Swapping side chains on a nanobody against a ribosomal subunit interface protein

The target is a ribosomal subunit interface protein from Echinimonadaceae, possibly just one domain of it: MNIEITCKTMPVTPSIREHISYAFSKLERLDVQLINPRVVIEKDGNDIMVEARILTPGNEIFAKANHENFQTATNRLVDKLKQQVIRHRGKQTTARTQAA

The starting nanobody, numbered sequentially along its chain: QVQLAESGGGLVQPGGSLRLSCSASGGIAGFLYVGWYRQAPGKQRELVASIDVLKPNGTNYADSVKGRFTISRDNVEKRVYLEMNNLKPEDTAVYYCNAVDVGGEYWGQGTQVTVSS

A model of the two together, with the target as the first chain:
Amino acid sequence: MNIEITCKTMPVTPSIREHISYAFSKLERLDVQLINPRVVIEKDGNDIMVEARILTPGNEIFAKANHENFQTATNRLVDKLKQQVIRHRGKQTTARTQAA
Amino acid sequence: QVQLAESGGGLVQPGGSLRLSCSASGGIAGFLYVGWYRQAPGKQRELVASIDVLKPNGTNYADSVKGRFTISRDNVEKRVYLEMNNLKPEDTAVYYCNAVDVGGEYWGQGTQVTVSS
């Protein structure tokens, strides 16, 4: 998965890229096409804020999470994105069942 | 505004020990990188020890201090430490604390370490 990662206040290091890529690899198992994922990292007081935007067929998902620990913030972000992917998948399944 | 402050410097005899401490004020987020640098008169600032917080093998030492110096950090109190043992006259320098969060890179003002008989 190719992820566009930005941070206004510091360069995005290889360590940051590796952590985000690993966390987002968990989304690939959900059998939904994920298009042009974009992640923004910024400081929010004493917290790290992470935000993501991902395109899916017929939809767009957004999530953000805050934590003082980078790995925890990223894991929370991915969990929120997973829930949106599952919800979108459930709507597609329900619509197909009703049409049939 | 984030400020780093070093303490624990001073005059010590060869073979002695010092522990440097660095504290952060002004709202630093969780560390992504911490380091200690030093600069002797007429020389360039050089890395002494560092931790890349996200790497499993992210701790690094200059060859000249391996086995004698230990870097550590406290994420809760936002502190960085350098334990210096078996000090030598060539360790004489101003020591600077360096830290990075997602907001940027920060430097302390430095603390003098002098190793002399």

All structures and binding effects here are computational predictions, and none has been measured.

The first step is L54F, and the predicted binding outlook is strongly negative. In CDR2, L54 nestles against the target's helical residues S15, I16, H19, F70 and Q71. With phenylalanine there, no reliable pose emerges, perhaps because a rigid ring cannot fit where the smaller, branched leucine does. The starting design remains the incumbent, the best so far.

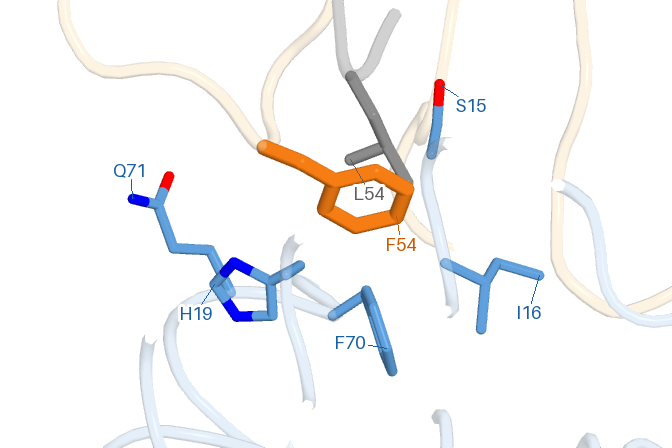
L54F beside target S15, I16, H19, F70 and Q71, with the old side chain gray, the new one orange and the target's residues blue. Throughout, dashed lines are the polar contacts of just the one model drawn; the text follows the consensus of the predictions, so the two can differ.

Next comes A29L, and predicted binding improves on the incumbent's. The CDR1 alanine only grazes target K43, N46, D47 and I48, whereas leucine rests against E68 in a target loop. The longer side chain probably supplies some nonpolar packing that a methyl group cannot. A29L is carried forward.

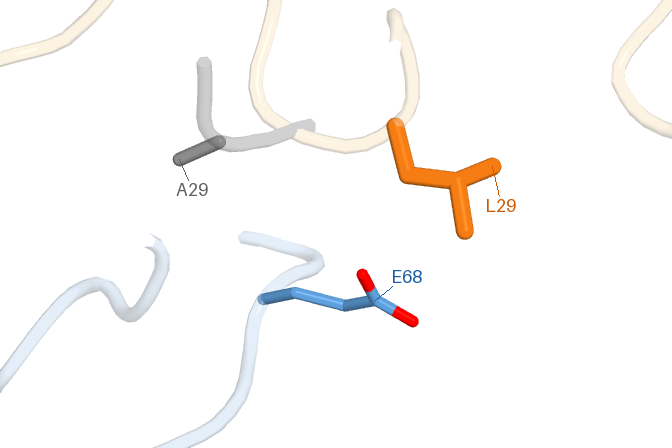
A29L near target E68, with the old binder laid onto the new pose.

With V102Y in place, the target is predicted to be engaged far worse than by the incumbent. V102, in CDR3, makes a backbone hydrogen bond to target T9 and lies against the strand residues I41, K43 and I48. The tyrosine variant finds no convincing pose, suggesting that this largely greasy site has little room for a phenol ring. Valine stays.

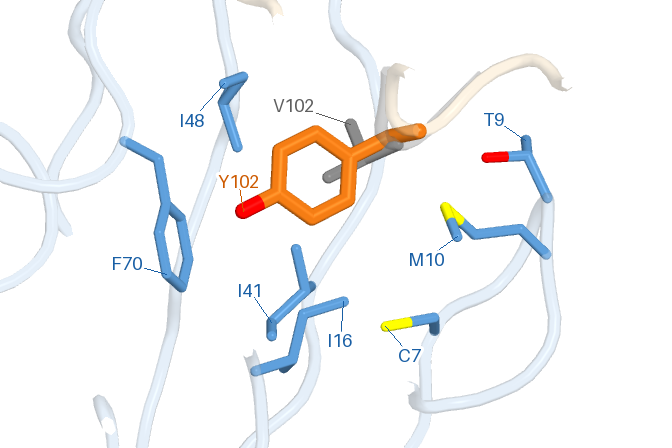
V102Y among target C7, T9, M10, I16, I41, I48 and F70.

When D101G+V102I is applied, the hold on the target is expected to weaken. Isoleucine keeps valine's contacts and adds target C7 and E42. Next door in CDR3, though, glycine gives up the aspartate's packing and salt bridge with target K43, and merely brushes M10. That loss may outweigh the extra packing, but the two effects cannot be separated. The pair is dropped.

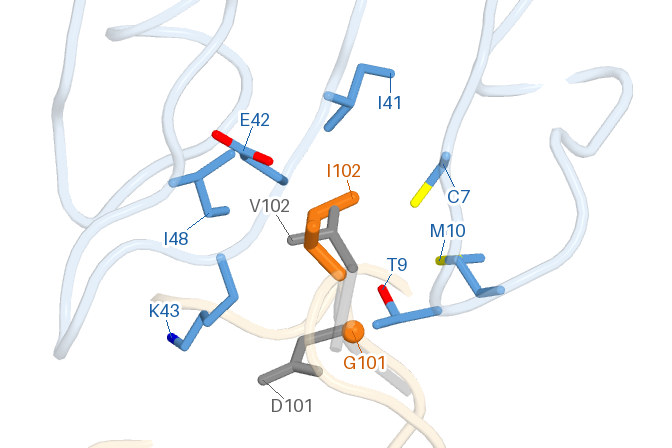
D101G+V102I with target C7, T9, M10, I41, E42, K43 and I48.

For K55R, the predicted outlook is roughly neutral. The CDR2 lysine hardly reaches target S15, while arginine lies against it and forms a salt bridge with E18 on the same helix. Exposed ion pairs often gain little over their interactions with water, which may be why the new contacts bring no clear benefit. The incumbent stands.

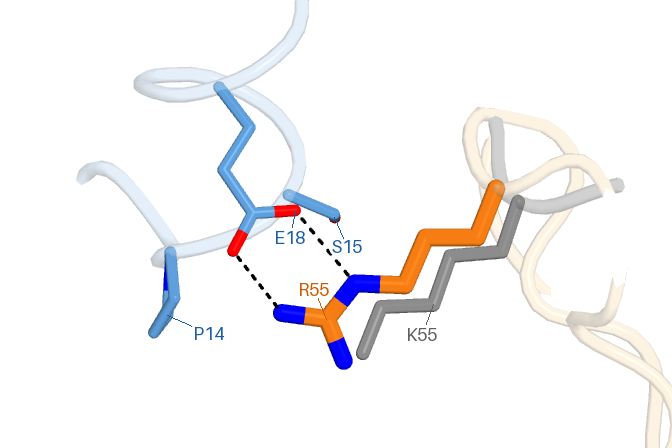
K55R beside target P14, S15 and E18.

The next step is G26L+D52T+V102W, and modelled binding deteriorates sharply. In the incumbent, CDR1's G26 skims target N46, CDR2's D52 hydrogen-bonds to target S15, and V102 sits on the target's strands. The variant cannot be placed with confidence. Tryptophan repeats the large ring already tried at 102 and is a natural suspect, though either companion could contribute. None is kept.

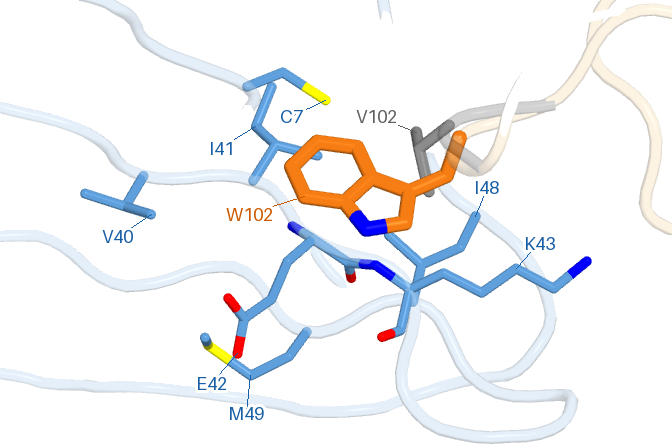
V102W near target C7, I41, K43 and I48, with the variant laid onto the earlier design's pose.

With Y33S+D101G, predicted engagement falls far below the incumbent's, and there is no dependable pose. Glycine again removes the partner for target K43. Y33, in CDR1, has no consistent target contact to lose, so any effect of serine is presumably indirect, perhaps through the support a ring gives to neighboring loops. Both swaps are discarded.

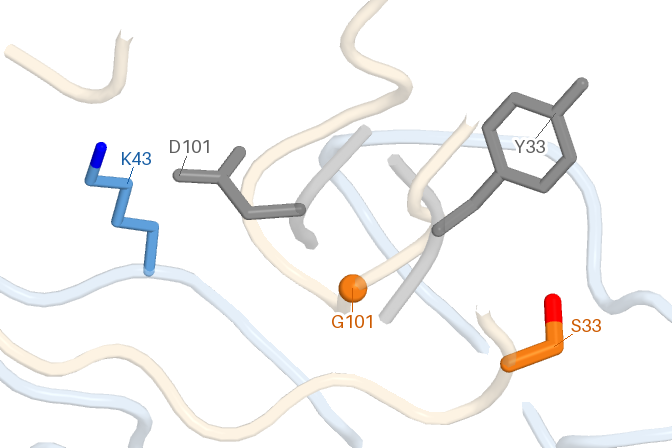
Y33S+D101G, shown with target K43.

Applying L32Y+L54H should, by prediction, weaken binding greatly. These leucines, from CDR1 and CDR2, converge on target I16 and F70, with L54 also touching S15 and Q71. Replacing both with bulkier, more polar rings leaves no credible pose. Poor fit on a shared hydrophobic patch is a plausible reading, although neither swap is isolated. The leucines remain.

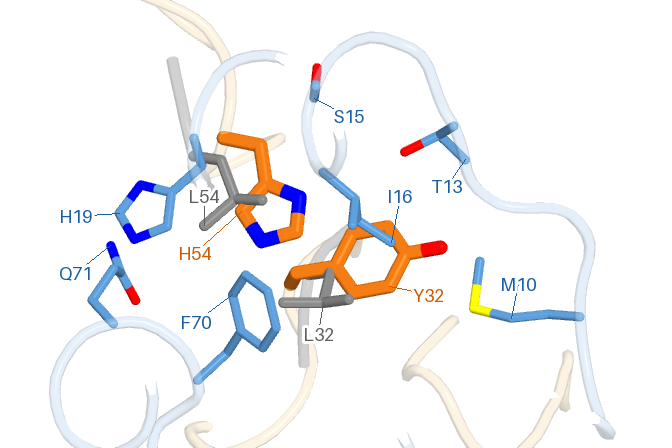
L32Y+L54H near target M10, S15, I16, H19, F70 and Q71, with the variant laid onto the earlier design's pose.

For V53F+K55R+V102I, the predicted outlook is positive. In CDR2, V53 scarcely touches target Q71, whereas F53 makes a backbone hydrogen bond to it. R55 hydrogen-bonds to target S15 and pairs with E18, and I102 again extends the packing to target C7 and E42. Meanwhile the binder's D101 stops packing on target K43 but keeps the salt bridge. Since K55R alone was neutral, the gain may come from the other two swaps or from the combination. All three enter the incumbent.

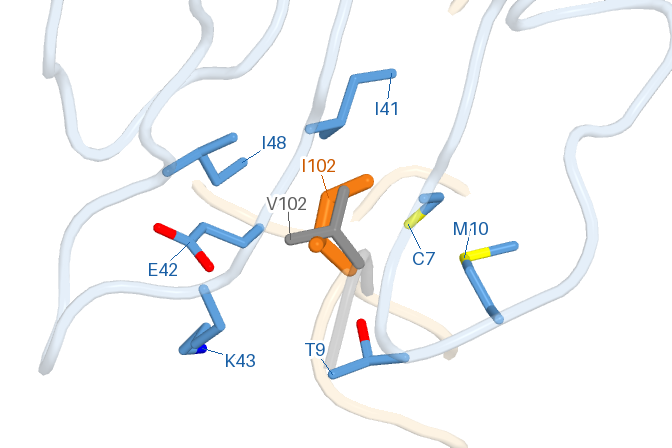
V102I with target C7, T9, M10, I41, E42, K43 and I48.

With the swaps L32W+D52H+D101M, computed binding deteriorates severely, and no trustworthy pose remains. They disturb three contacts at once: L32's packing on target I16 and F70, D52's hydrogen bond to target S15, and D101's salt bridge with target K43. Crowding by the rings and loss of the carboxylates are both possible causes. The incumbent is unchanged.

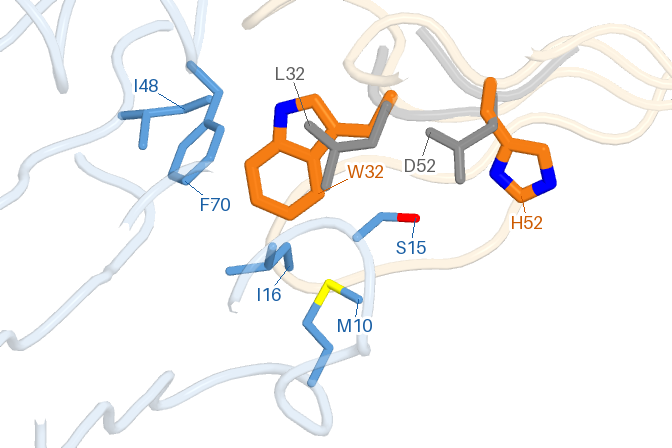
L32W+D52H near target M10, S15, I16, I48 and F70, with the variant laid onto the earlier design's pose.

Once L29R+F53Q is in place, the target is predicted to be held less well. Arginine retains the backbone hydrogen bond that L29 now makes to target N69, but loses the packing on E68 and forms no salt bridge with it. Glutamine preserves the backbone bond to target Q71, and the binder's L32 picks up target M10. With both backbone bonds intact, the cost plausibly comes from exchanging hydrophobic side chains for polar ones. Neither swap is adopted.

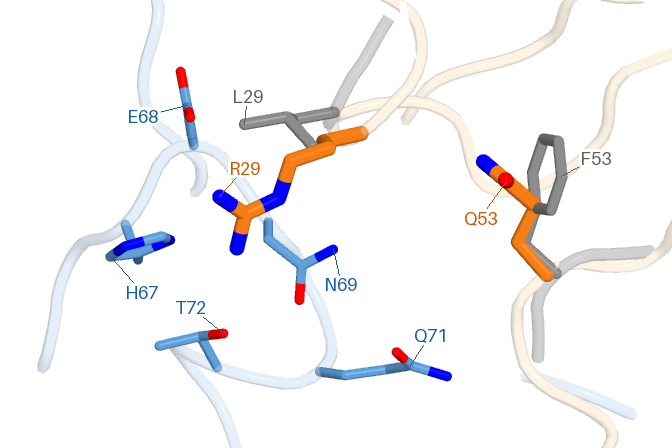
L29R+F53Q beside target H67, E68, N69, Q71 and T72.

When D52T+F53T+V100I is applied, binding is expected to weaken drastically. The original residues provide the hydrogen bonds to target S15 and Q71 and, from CDR3, packing on target M10. The variant has no well-defined pose. Every replacement of D52 so far has gone this way, but always alongside other swaps, so its importance is only an inference. The set is rejected.

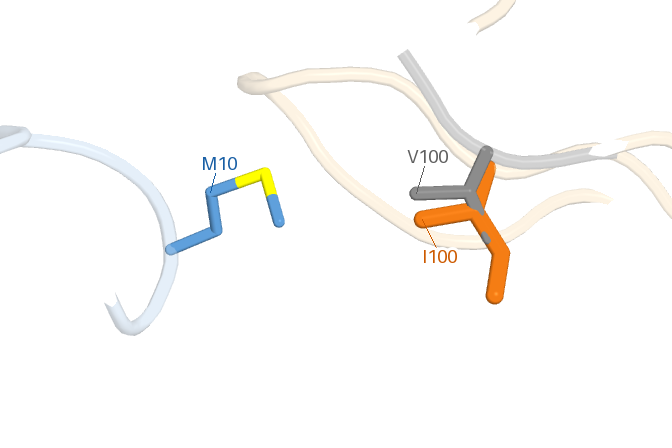
V100I near target M10, with the variant laid onto the earlier design's pose.

The predicted outlook for F53Y+I102T is strongly negative. Tyrosine keeps the backbone bond to target Q71. Threonine keeps the one to target T9 and still touches I41 and I48, but lets go of C7, E42 and K43. A shorter side chain with a hydroxyl probably suits this nonpolar site poorly, though the tyrosine may also carry a cost. F53 and I102 stay.

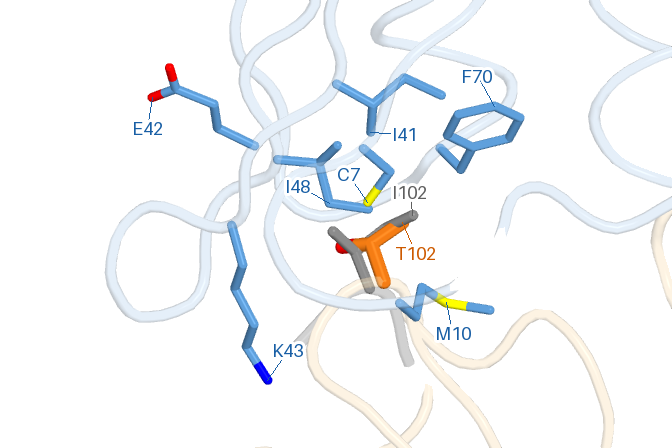
I102T among target C7, M10, I41, E42, K43, I48 and F70.

Taking V100I alone, predicted binding stays about level with the incumbent's. Both valine and isoleucine lean on M10 in the target's loop, and the added carbon finds no new partner. This suggests that the earlier collapse with D52T+F53T+V100I owed more to the CDR2 swaps. Valine is retained.

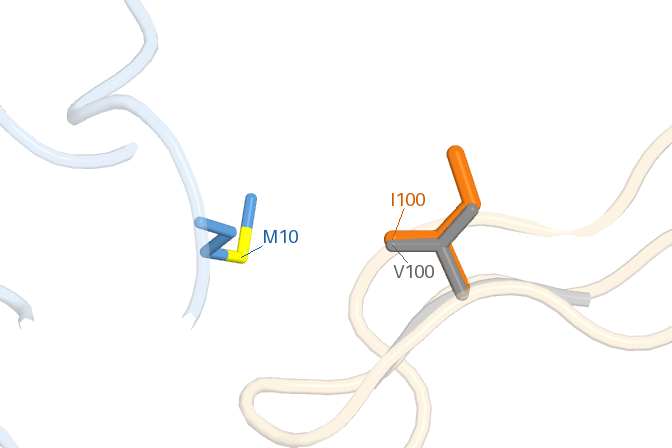
V100I against target M10.

With F53L, the target is engaged far worse in the prediction. Leucine loses the backbone bond to target Q71 and only grazes that residue. Three other contacts also go: the binder's L29 on target E68, R55's hydrogen bond to target S15, and V100 on target M10. Losses across all three CDRs suggest that position 53 influences how the whole nanobody sits, though the contacts do not reveal how. Phenylalanine remains.

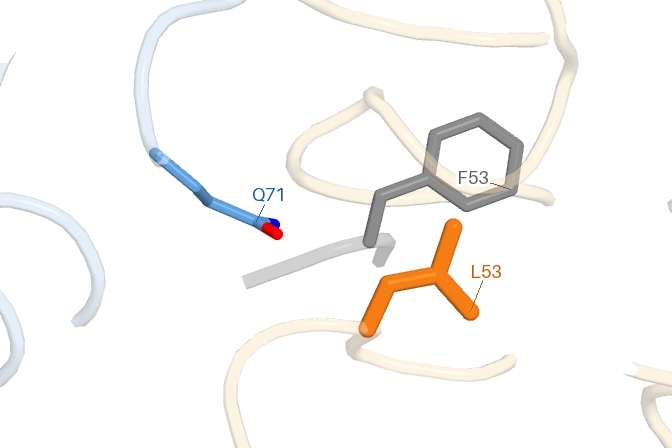
F53L beside target Q71.

When F31L+D101G is applied, binding is predicted to strengthen. Neither phenylalanine nor leucine at CDR1 position 31 touches the target consistently, and glycine trades the salt bridge with target K43 for a glancing contact with M10. The binder's L29 now packs on target K43, N46 and D47, while losing its backbone bond to N69. R55's hydrogen bond to target S15 and V100's packing on target M10 also disappear. CDR1 may have resettled so that L29 takes over at K43. D101G earlier appeared only in poorer variants, so its effect may depend on its surroundings, and neither swap can claim the gain alone. Both are kept.

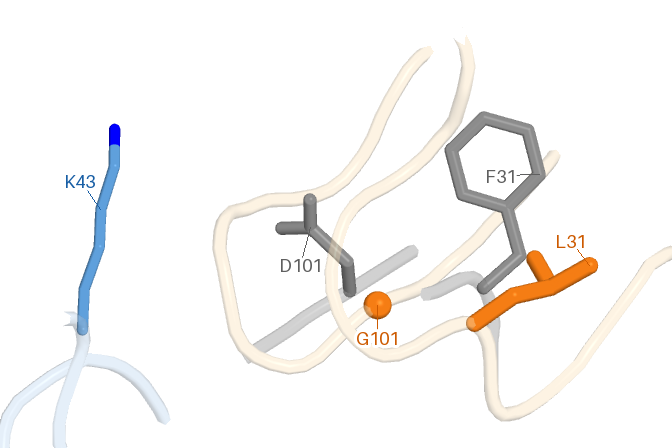
F31L+D101G, shown with target K43.

That incumbent, A29L+F31L+V53F+K55R+D101G+V102I, is the best design of the run. It is predicted to bind far better than the start, with moderate confidence in the modelled interface.

Its sequence is: QVQLAESGGGLVQPGGSLRLSCSASGGILGLLYVGWYRQAPGKQRELVASIDFLRPNGTNYADSVKGRFTISRDNVEKRVYLEMNNLKPEDTAVYYCNAVGIGGEYWGQGTQVTVSS

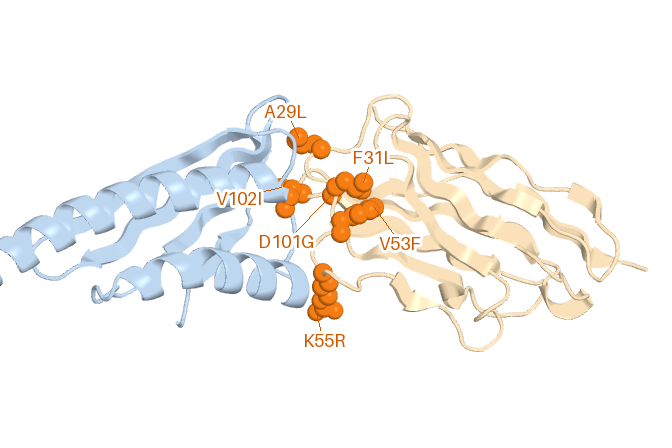
The whole final complex, with the target pale blue, the binder pale orange and the side chains that differ from the start as orange spheres.

For this target, the predictions favor medium-sized aliphatic side chains at the main packing sites. The binder's L32 and L54 share target I16 and F70, with L32 reaching M10 and L54 covering S15, H19 and Q71. I102 sits on target C7, I41, I48 and F70, with a backbone bond to T9, and valine also serves there. L29 spans target K43, N46, D47, I48 and E68, while the neighboring G30 bonds backbone to backbone with E68.

On the polar side, the predictions favor keeping the binder's D52 for target S15 and F53 for its backbone bond to target Q71. R55's pairing with target E18 adds little alone, and an acid at 101 is dispensable in the final setting. The things to avoid are rings at 54 or 102 and, once F53 is in place, leucine at 53. On the weaker evidence of combined swaps, the predictions also disfavor rings at 32, arginine at 29, threonine at 102 and replacing D52.